Shaping a nanobody against an ABM domain-containing protein

The surface this nanobody covers is the side of a helix and the start of the strand that follows it, a patch rich in charged side chains. It belongs to the target, an ABM domain-containing protein from an Actinomycetes bacterium. Every structure and binding outcome here comes from computed prediction rather than measurement.

Target sequence: MADGVSYASGNWLVTSGSEDEFVSRWTDFLQWTHENIAGFQEANLIRDVVDSRHFVSFARFDDDASQGAWRSADEWAQKMGACRELCDDFQGGQFTPAASV

Starting nanobody: QVQLVESGGGLVQAGGSLRLSCAASGRPVSDYNMGWFRQAQGKEREFVATIFSGDGSTYYTNSVKGRFTISRDDATNTVYLQMNSLKPEDTAIYYCAARQPRSRGKASYEEAYNYWGQGTQVTVSS

Co-folded model of the target and the binder:
Amino acid sequence: MADGVSYASGNWLVTSGSEDEFVSRWTDFLQWTHENIAGFQEANLIRDVVDSRHFVSFARFDDDASQGAWRSADEWAQKMGACRELCDDFQGGQFTPAASV
Amino acid sequence: QVQLVESGGGLVQAGGSLRLSCAASGRPVSDYNMGWFRQAQGKEREFVATIFSGDGSTYYTNSVKGRFTISRDDATNTVYLQMNSLKPEDTAIYYCAARQPRSRGKASYEEAYNYWGQGTQVTVSS
């Protein structure tokens, strides 16, 4: 188990018809994250096969401090808001690894 | 079930400021994602700013970022748009709008905003 690794995860229910634009905005957000947040490791956006408007995101950081730097960056609110504006609902949180195989 | 009434529009010189108000009745504004939109003559209505339900996070279109501030006063059930450093291209009818988070059955982004005010004219002269 990797000590200190920190995750952000979100559940996104995208407004009907905005799915392609949402993927574009999320990709822009995480590309900006990759370029500007030193402790960023990787991120994935996955799409529900049953409800194609539902996406789940994961972003992994070196530690809580790195995720904190991300959430405190000047552009974070704008990038996050750009994604949320396309959604009927968003629920997110911070997580630590519980298990890996 | 929320009713929205905008006010505060008017004529102002470039570089000036205005504050728009959106007075709400029927339901608390904090239950909704509250947005401002604008429509210039001959153009499509465009998004300006949102304040999200619950957490009060804000989001702005690029052309107004740094100049406009959306805010919410839960005690008076009112949403504001503070517009500074106004430019002639900001001339438009400004609309306040609301969408419920977690709403279902909407066909598109434009239809997701269910409640609209009647608009208030902002005119910025050079």
């Amino acid at each position: 188990m990797a000590d200190g690794v920190s995750y952000a995860s979100g559940n996104w229910l995208v407004t009907s018809g905005s799915e392609d634009e949402f993927v574009s905005r999320w990709t822009d957000f995480l590309q900006w994250t990759h370029e500007n947040i030193a402790g960023f490791q990787e991120a994935n956006l996955i799409r529900d096969v049953v409800d194609s408007r539902h996406f789940v995101s994961f972003a992994r950081f070196d530690d809580d401090a790195s995720q904190g730097a991300w959430r405190s960056a000047d552009e974070w609110a704008q990038k996050m808001g750009a994604c949320r504006e396309l959604c009927d609902d968003f629920q997110g949180g911070q997580f630590t690894p519980a298990a890996s195989v | 079930q929320v009713q929205l009434v905008e006010s505060g529009g008017g004529l102002v010189q470039a570089g000036g400021s205005l504050r728009l108000s959106c007075a709400a009745s029927g339901r608390p504004v904090s239950d909704y994602n509250m947005g401002w939109f604008r429509q210039a003559q001959g153009k499509e209505r465009e998004f300006v700013a949102t304040i999200f339900s619950g957490d009060g996070s804000t989001y702005y279109t690029n052309s107004v970022k740094g100049r406009f501030t959306i805010s919410r006063d839960d005690a008076t059930n009112t949403v504001y748009l503070q517009m500074n450093s106004l430019k002639p291209e900001d001339t438009a009818i400004y609309y306040c709008a609301a969408r419920q988070p977690r709403s279902r059955g909407k066909a598109s982004y434009e239809e997701a905003y269910n409640y609209w005010g009647q608009g208030t004219q902002v005119t910025v002269s050079s």

Numbering runs sequentially along each chain, without an antibody scheme. At the start, the nanobody's CDR2 loop lies against the helix around target Gly81, Arg84 and Glu85, while CDR3 reaches Glu85, Asp88 and Asp89. Each round mutates the incumbent, the best design so far. Mutated residues always belong to the nanobody, and the partners they touch belong to the target.

The first round combines Asp55→Tyr in CDR2 with Pro101→Ile and Tyr109→Trp in CDR3. Asp55 forms a salt bridge with target Arg84, Pro101 grazes Asp88, and Tyr109 rests on Glu85 and hydrogen-bonds to it. Is the change neutral for predicted binding? No, it is highly detrimental, and no reliable pose emerges. Losing a charge pair while adding bulk may be too much, but the three effects cannot be separated.

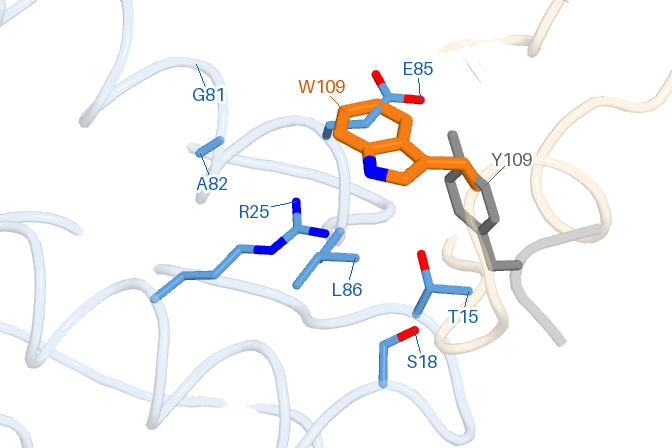
Tyr109→Trp overlaid on the incumbent's pose near target Glu85 and Leu86, with the old side chain gray, the new one orange and target residues blue. The close-ups each come from a single predicted structure, whose polar contacts are dashed; the text follows the consensus of the predictions, so the two can differ.

Next come Pro101→Ser and Lys106→Arg, at CDR3 positions that only brush target Asp88 and Ser16, respectively. Is that a predicted gain, a loss or a wash? A loss. Ser101 skims Asp88 and Asp89, and Arg106 stays marginal. A salt bridge between nanobody Lys65 and target Glu75 disappears, which may contribute, though the local contacts explain little.

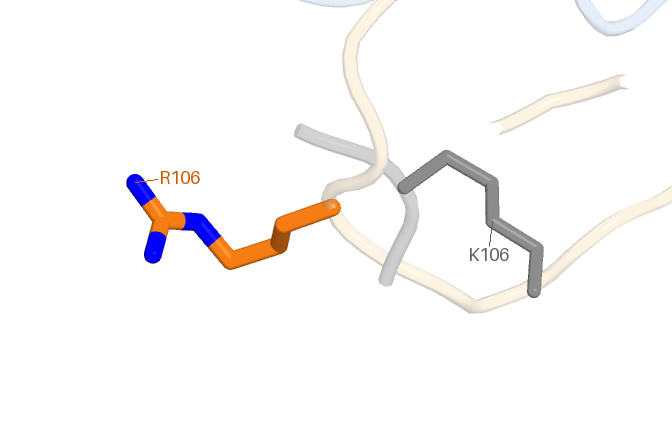
Lys106→Arg, with no target residue close enough to draw.

Now Arg99→Lys accompanies Pro101→Ser. Pro101 is peripheral, but Arg99, in CDR3, hydrogen-bonds to target Thr15 and the backbone of Glu85 and Cys87, and pairs with Asp88. Is it true that predicted binding falls below the incumbent's? True, and far below, with no dependable pose. Lysine keeps the charge but probably cannot reproduce arginine's spread of hydrogen bonds in this arrangement.

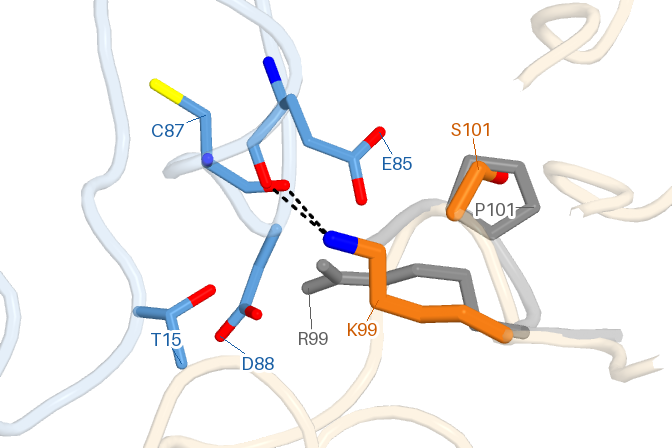
Arg99→Lys and Pro101→Ser, with target Thr15, Glu85, Cys87 and Asp88.

Another round makes Arg99→Asn, Tyr109→His and Tyr113→Phe in CDR3. Arg99 holds the network just described, and both tyrosines hydrogen-bond to target Glu85. How would this change the modelled interaction? It would strengthen it greatly, and this variant becomes the incumbent.

None of the new side chains touches the target steadily. Instead the pose shifts: nanobody Ser53 gains hydrogen bonds to target Arg84, and Asp55 settles against Trp76. Nanobody Phe47 and Thr50 let go of Glu85, and Tyr59 leaves Gln78. The old CDR3 contacts may have held the nanobody in a less favorable position, though no single mutation can take the credit.

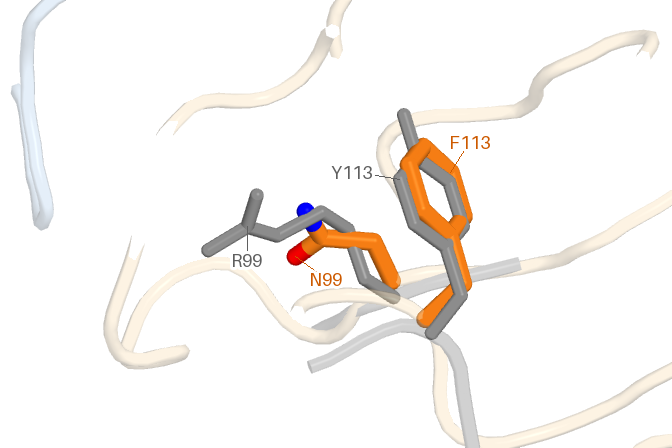
Arg99→Asn and Tyr113→Phe, with the old binder overlaid on the new pose and no target residue close enough to draw.

On this new background come Gln100→Glu, Pro101→Ser and Glu110→Lys, all in CDR3. Gln100 and Glu110 have no lasting contact, and Pro101 grazes target Asp88 and Asp89. Where does the variant land in the predictions? On par, so the incumbent stays. The contacts are unchanged, suggesting that these side chains lie too far from the interface to matter much.

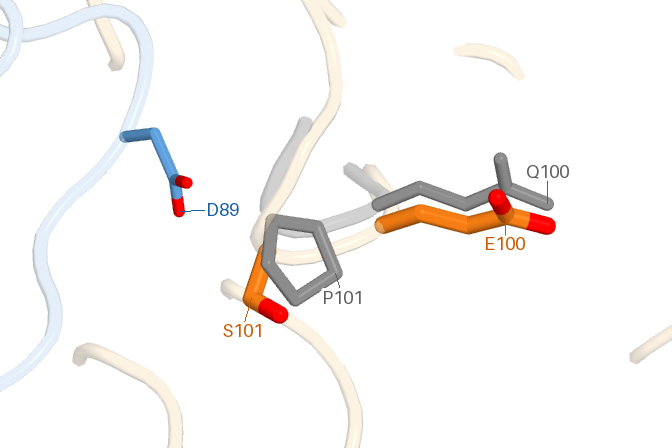
Pro101→Ser and Gln100→Glu, with target Asp89.

In CDR2, take Ser53→Thr, Ser57→Arg and Tyr59→Arg. Ser53 hydrogen-bonds to target Arg84, Ser57 nestles against Ala77 and Met80, and Tyr59 covers Gly81, Ala82 and Glu85. Would you expect the set to improve, impair or maintain binding? It likely impairs it severely, and no convincing pose is found. Long, charged arginines seem poorly suited to a close fit against small and nonpolar helix residues.

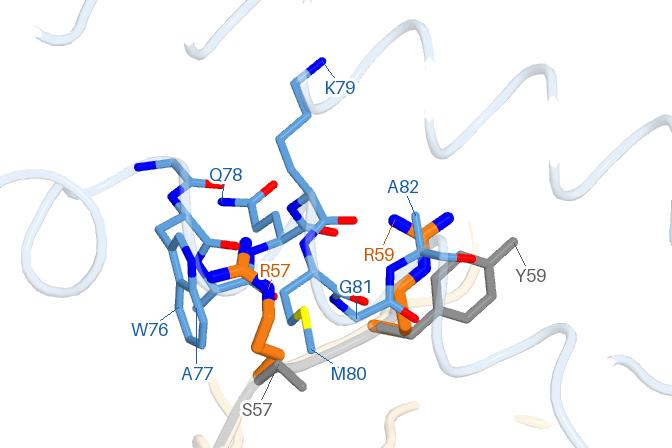
Tyr59→Arg and Ser57→Arg overlaid on the incumbent's pose, beside the target stretch from Glu75 to Ala82.

Tyr59→Phe and Ser108→Gly each trim a side chain. Tyr59 lies across target Gly81, Ala82 and Glu85, while Ser108 in CDR3 touches and hydrogen-bonds to Glu85. Is the pair neutral for predicted binding? No, it is strongly detrimental and leaves the pose uncertain. Both mutations remove a hydroxyl, so Glu85 may be left short of polar partners, and glycine may also loosen the loop.

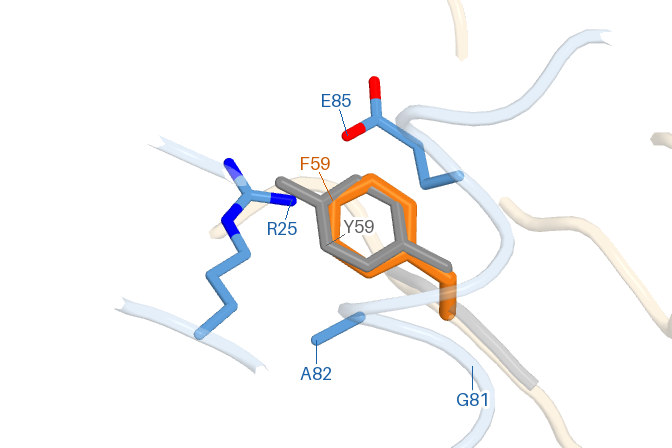
Tyr59→Phe overlaid on the incumbent's pose, with target Arg25, Gly81, Ala82 and Glu85.

Consider Phe52→Glu with Gly105→Tyr. Phe52 in CDR2 sits against target Gly81, Arg84 and Glu85, and the backbone of Gly105 in CDR3 hydrogen-bonds to Asp88. Do the predictions show a gain, a loss or a wash? A large loss, without a trustworthy pose. Glutamate replaces a flat ring with a negative charge near Glu85, and tyrosine may not allow the backbone shape that glycine adopts.

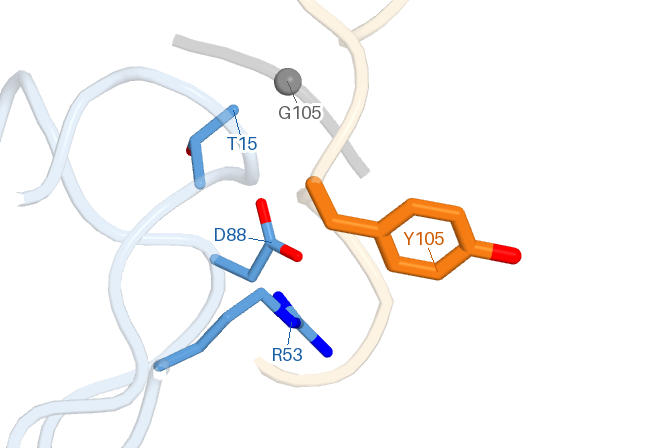
Gly105→Tyr overlaid on the incumbent's pose, with target Thr15, Arg53 and Asp88.

Asp55→Tyr returns, now with Thr58→Phe in CDR2. Asp55 leans on target Trp76 and pairs with Arg84, while Thr58 makes a backbone-to-backbone hydrogen bond with Ala77. Is it true that the variant is predicted to bind less well? True. Tyr55 touches Arg71 and Trp76, Phe58 keeps the backbone bond and adds packing against Ala77 and Gln78, and nanobody Lys106 reaches target Thr15. The extra packing apparently fails to repay the lost salt bridge.

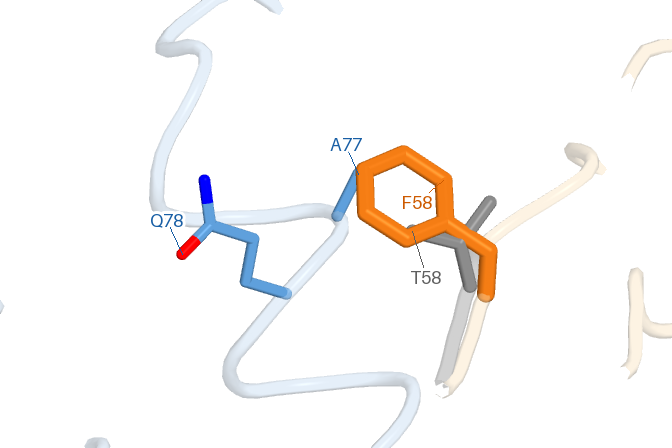
Thr58→Phe, with target Ala77 and Gln78.

The next pair is Thr58→Ile and Gln100→Asp. Thr58 bonds to target Ala77 through its backbone, and Gln100 has no stable partner. How would they change the computed interaction? They would weaken it sharply, leaving no credible pose. The contacts do not explain this, since isoleucine could make the same backbone bond and position 100 accepted glutamate earlier.

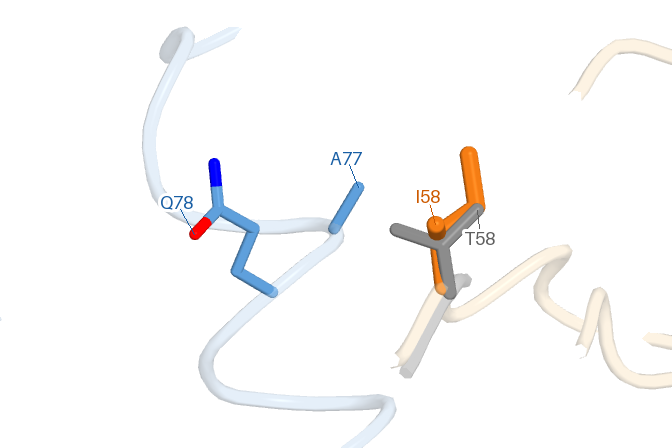
Thr58→Ile overlaid on the incumbent's pose, with target Ala77 and Gln78.

Asp55→Ile and Arg102→Tyr remove a charge from each loop. Asp55 meets target Trp76 and Arg84, while Arg102 in CDR3 lightly touches Asp88 and Asp89. Where does predicted binding land relative to the incumbent? Far below it, with the pose unresolved. Both old charges complement their target neighbors, so removing them plausibly costs attraction at two sites.

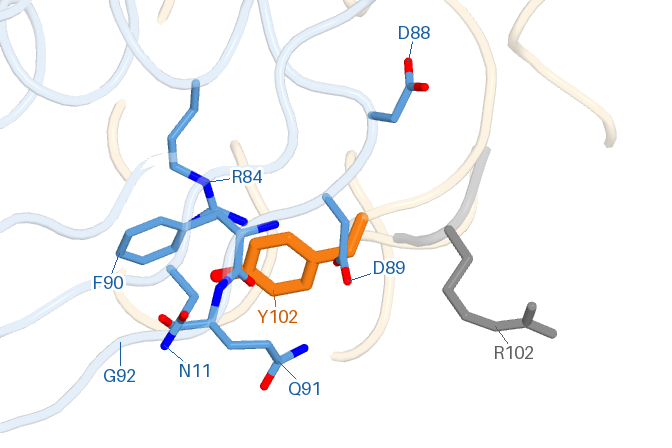
Arg102→Tyr overlaid on the incumbent's pose, near target Arg84, Asp88, Asp89 and Phe90.

The same positions now receive Asp55→Asn and Arg102→Asp, again starting from a salt bridge with target Arg84 and a light touch on Asp88 and Asp89. Is binding expected to improve, suffer or hold? It likely suffers badly, and no firm pose appears. Asparagine keeps aspartate's shape without its charge, and Asp102 would face two other aspartates. Either could account for the drop.

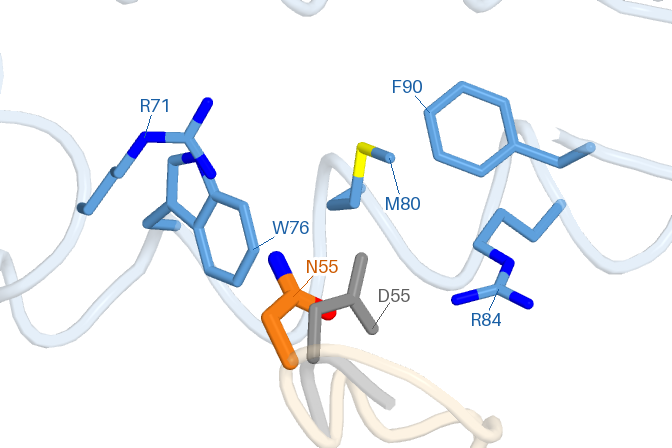
Asp55→Asn overlaid on the incumbent's pose, with target Arg71, Trp76, Met80, Arg84 and Phe90.

Back in CDR3 come Asn99→Lys and Lys106→Arg. Asn99 has no steady partner, and Lys106 now lies against target Glu85 and Leu86. Is this neutral for predicted binding? No, it is beneficial, and the variant becomes the incumbent.

Lys99 hydrogen-bonds to the backbone of target Asp88. Arg106 packs against Thr15, Glu85 and Leu86 and forms a salt bridge with Glu85, although it approaches the like-charged Arg25. Positive side chains appear to suit this acidic patch. Lys99 and Arg106 each appeared in a losing variant of the starting design, so their value probably depends on the pose.

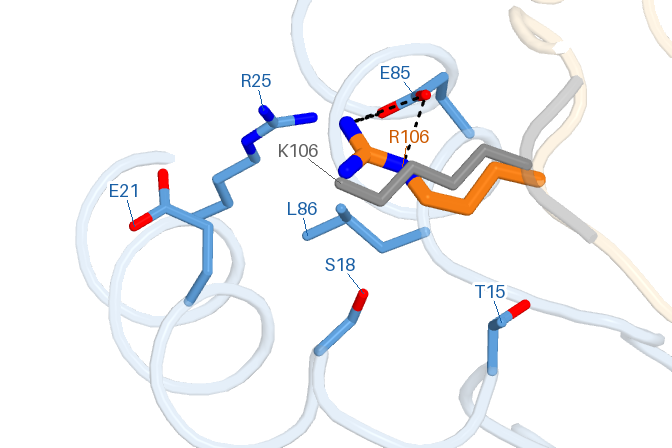
Lys106→Arg, with target Thr15, Arg25, Glu85 and Leu86.

Next are Phe52→Asn, Pro101→Arg and Gly105→Leu. Phe52 covers target Gly81, Arg84 and Glu85, Pro101 brushes Asp89, and Gly105 offers a backbone hydrogen bond to Asp88. Is the predicted result a gain, a loss or a wash? A heavy loss, with no reliable pose. Removing the ring and crowding the glycine position are the likelier causes, although Arg101 cannot be cleared.

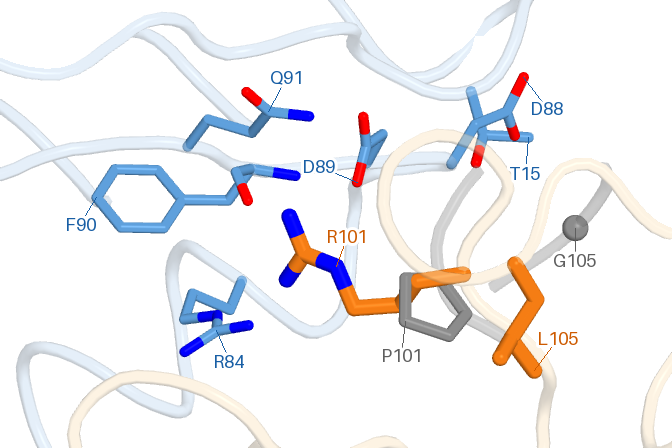
Gly105→Leu and Pro101→Arg overlaid on the incumbent's pose, near target Thr15, Asp88 and Asp89.

Pro101→Asn, Arg104→His and Arg106→Tyr all fall in CDR3. Pro101 and Arg104 skim target Asp89 and Asp88, respectively, while Arg106 pairs with Glu85 and touches Thr15 and Leu86. Is it true that predicted binding declines? True, and steeply, with no clear placement on the target. Giving up two positive charges beside an acidic surface is a plausible reason.

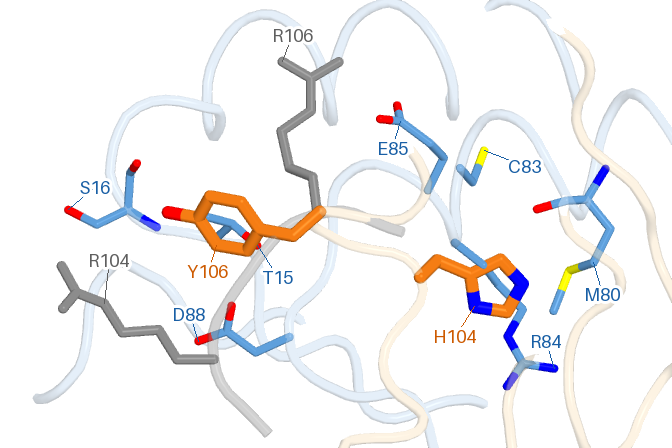
Arg106→Tyr and Arg104→His overlaid on the incumbent's pose, near target Thr15, Glu85 and Asp88.

Asn33→Arg, Phe52→Val and Ala107→Leu span the three loops. Asn33 in CDR1 grazes target Arg84, Phe52 lies on Gly81, Arg84 and Glu85, and Ala107 in CDR3 bonds backbone to backbone with Glu85. How would the modelled interaction change? It would weaken greatly, and the pose becomes doubtful. Arg33 may repel Arg84, valine offers less surface than the ring, and leucine may crowd a close backbone approach.

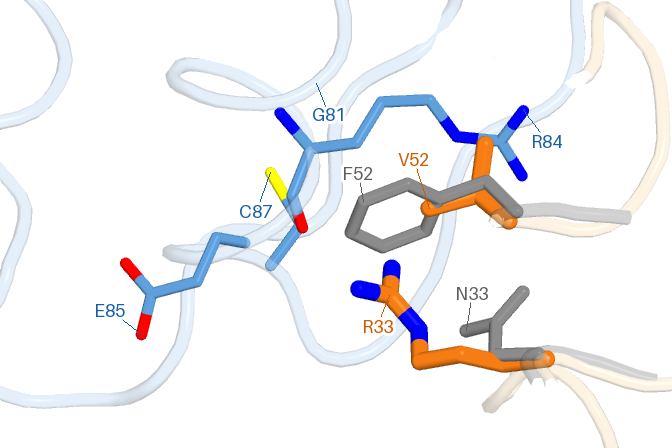
Phe52→Val and Asn33→Arg overlaid on the incumbent's pose, with target Gly81, Arg84, Glu85 and Cys87.

Now take Asp55→Leu and Ser108→Arg. Asp55 touches target Trp76 and pairs with Arg84, and Ser108 hydrogen-bonds to Glu85. Where does this variant land in the predictions? Far below the incumbent. Leu55 still meets Trp76 and Arg108 still meets Glu85, but the salt bridge and hydrogen bond are gone. Arginine forms no charge pair here, suggesting that an opposite charge helps only when the geometry fits.

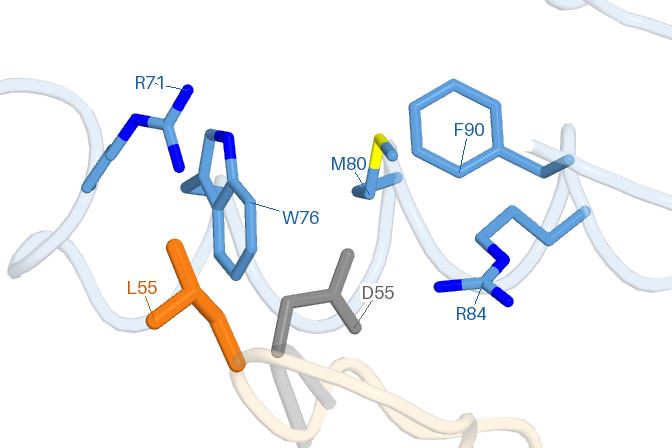
Asp55→Leu, with target Arg71, Trp76, Met80, Arg84 and Phe90.

Phe52→Asn, Ser53→Ala and Gly105→Ser come together. Phe52 rests on the target helix, Ser53 hydrogen-bonds to Arg84 through backbone and side chain, and Gly105 bonds to Asp88. Is the set expected to improve, impair or maintain binding? It likely impairs it greatly, and no dependable pose results. The ring and a bonding hydroxyl vanish together, so whether a side chain as small as serine fits at 105 remains open.

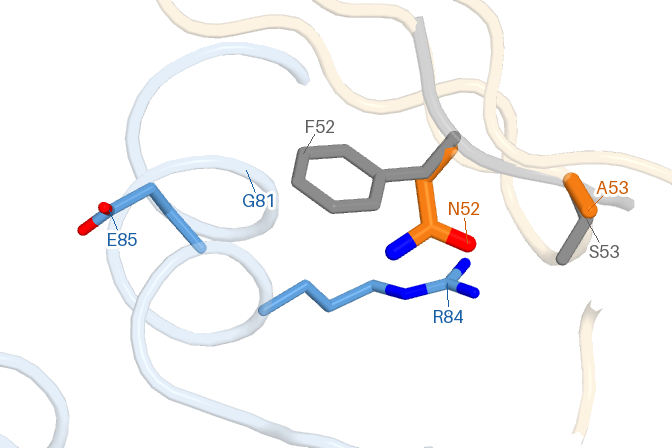
Phe52→Asn and Ser53→Ala overlaid on the incumbent's pose, with target Gly81, Arg84 and Glu85.

Consider Val29→Ile, Pro101→Ser and Arg106→Lys. Val29 in CDR1 has no lasting contact, Pro101 brushes target Asp89, and Arg106 touches Thr15 and Leu86 while pairing with Glu85. Is the change neutral for predicted binding? Yes, roughly, and the incumbent stays. Ile29 and Ser101 remain peripheral. Lys106 keeps the packing but loses both the salt bridge and the close approach to Arg25, which may offset each other. Nanobody Ser53 also loses its side-chain bond to Arg84. The tie hints that Lys99 mattered more than Arg106 in the earlier gain, without proving it.

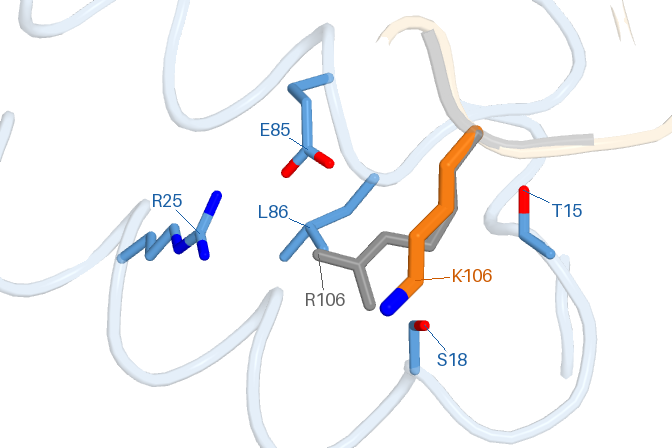
Arg106→Lys, with target Thr15, Ser18, Arg25, Glu85 and Leu86.

The best design overall carries Arg99→Lys, Lys106→Arg, Tyr109→His and Tyr113→Phe relative to the start. It is predicted to bind far better than the starting nanobody, with a confidently modelled interface.

Final nanobody: QVQLVESGGGLVQAGGSLRLSCAASGRPVSDYNMGWFRQAQGKEREFVATIFSGDGSTYYTNSVKGRFTISRDDATNTVYLQMNSLKPEDTAIYYCAAKQPRSRGRASHEEAFNYWGQGTQVTVSS

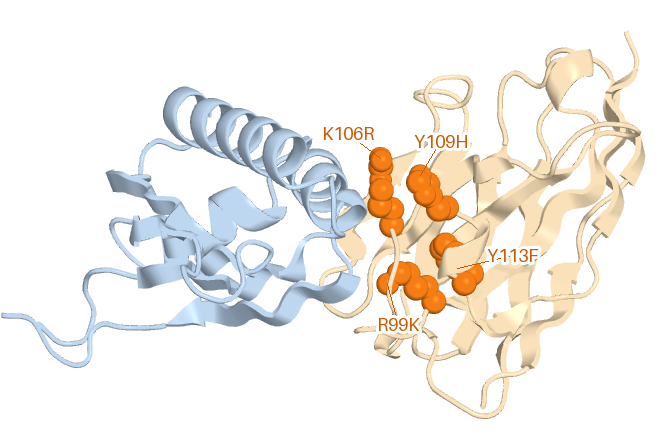
The whole final complex, with the target pale blue, the binder pale orange and side chains that differ from the start as orange spheres.

Along the target helix, the predictions favor a CDR2 with aromatic rings at 52 and 59 over Gly81 and Glu85, a small Ser57 against Ala77 and Met80, and Thr58 bonding to the backbone of Ala77. Target Arg84 is best served by nanobody Ser53 and a negative charge at 55. Every variant lacking that aspartate is predicted to bind less well, although each carries other mutations too.

Around target Glu85, Asp88 and Asp89, the predictions favor a positively charged CDR3: Lys99 at the backbone of Asp88, Arg102 paired with Asp89, and arginine or lysine at 106. They also favor small residues where the loop comes close, namely Gly105, Ala107 and the hydrogen-bonding Ser108, along with the pose reached when His109 and Phe113 replace the tyrosines. They argue against trading charge pairs for hydrophobic packing, removing the ring at 52, or adding bulk at those close approaches.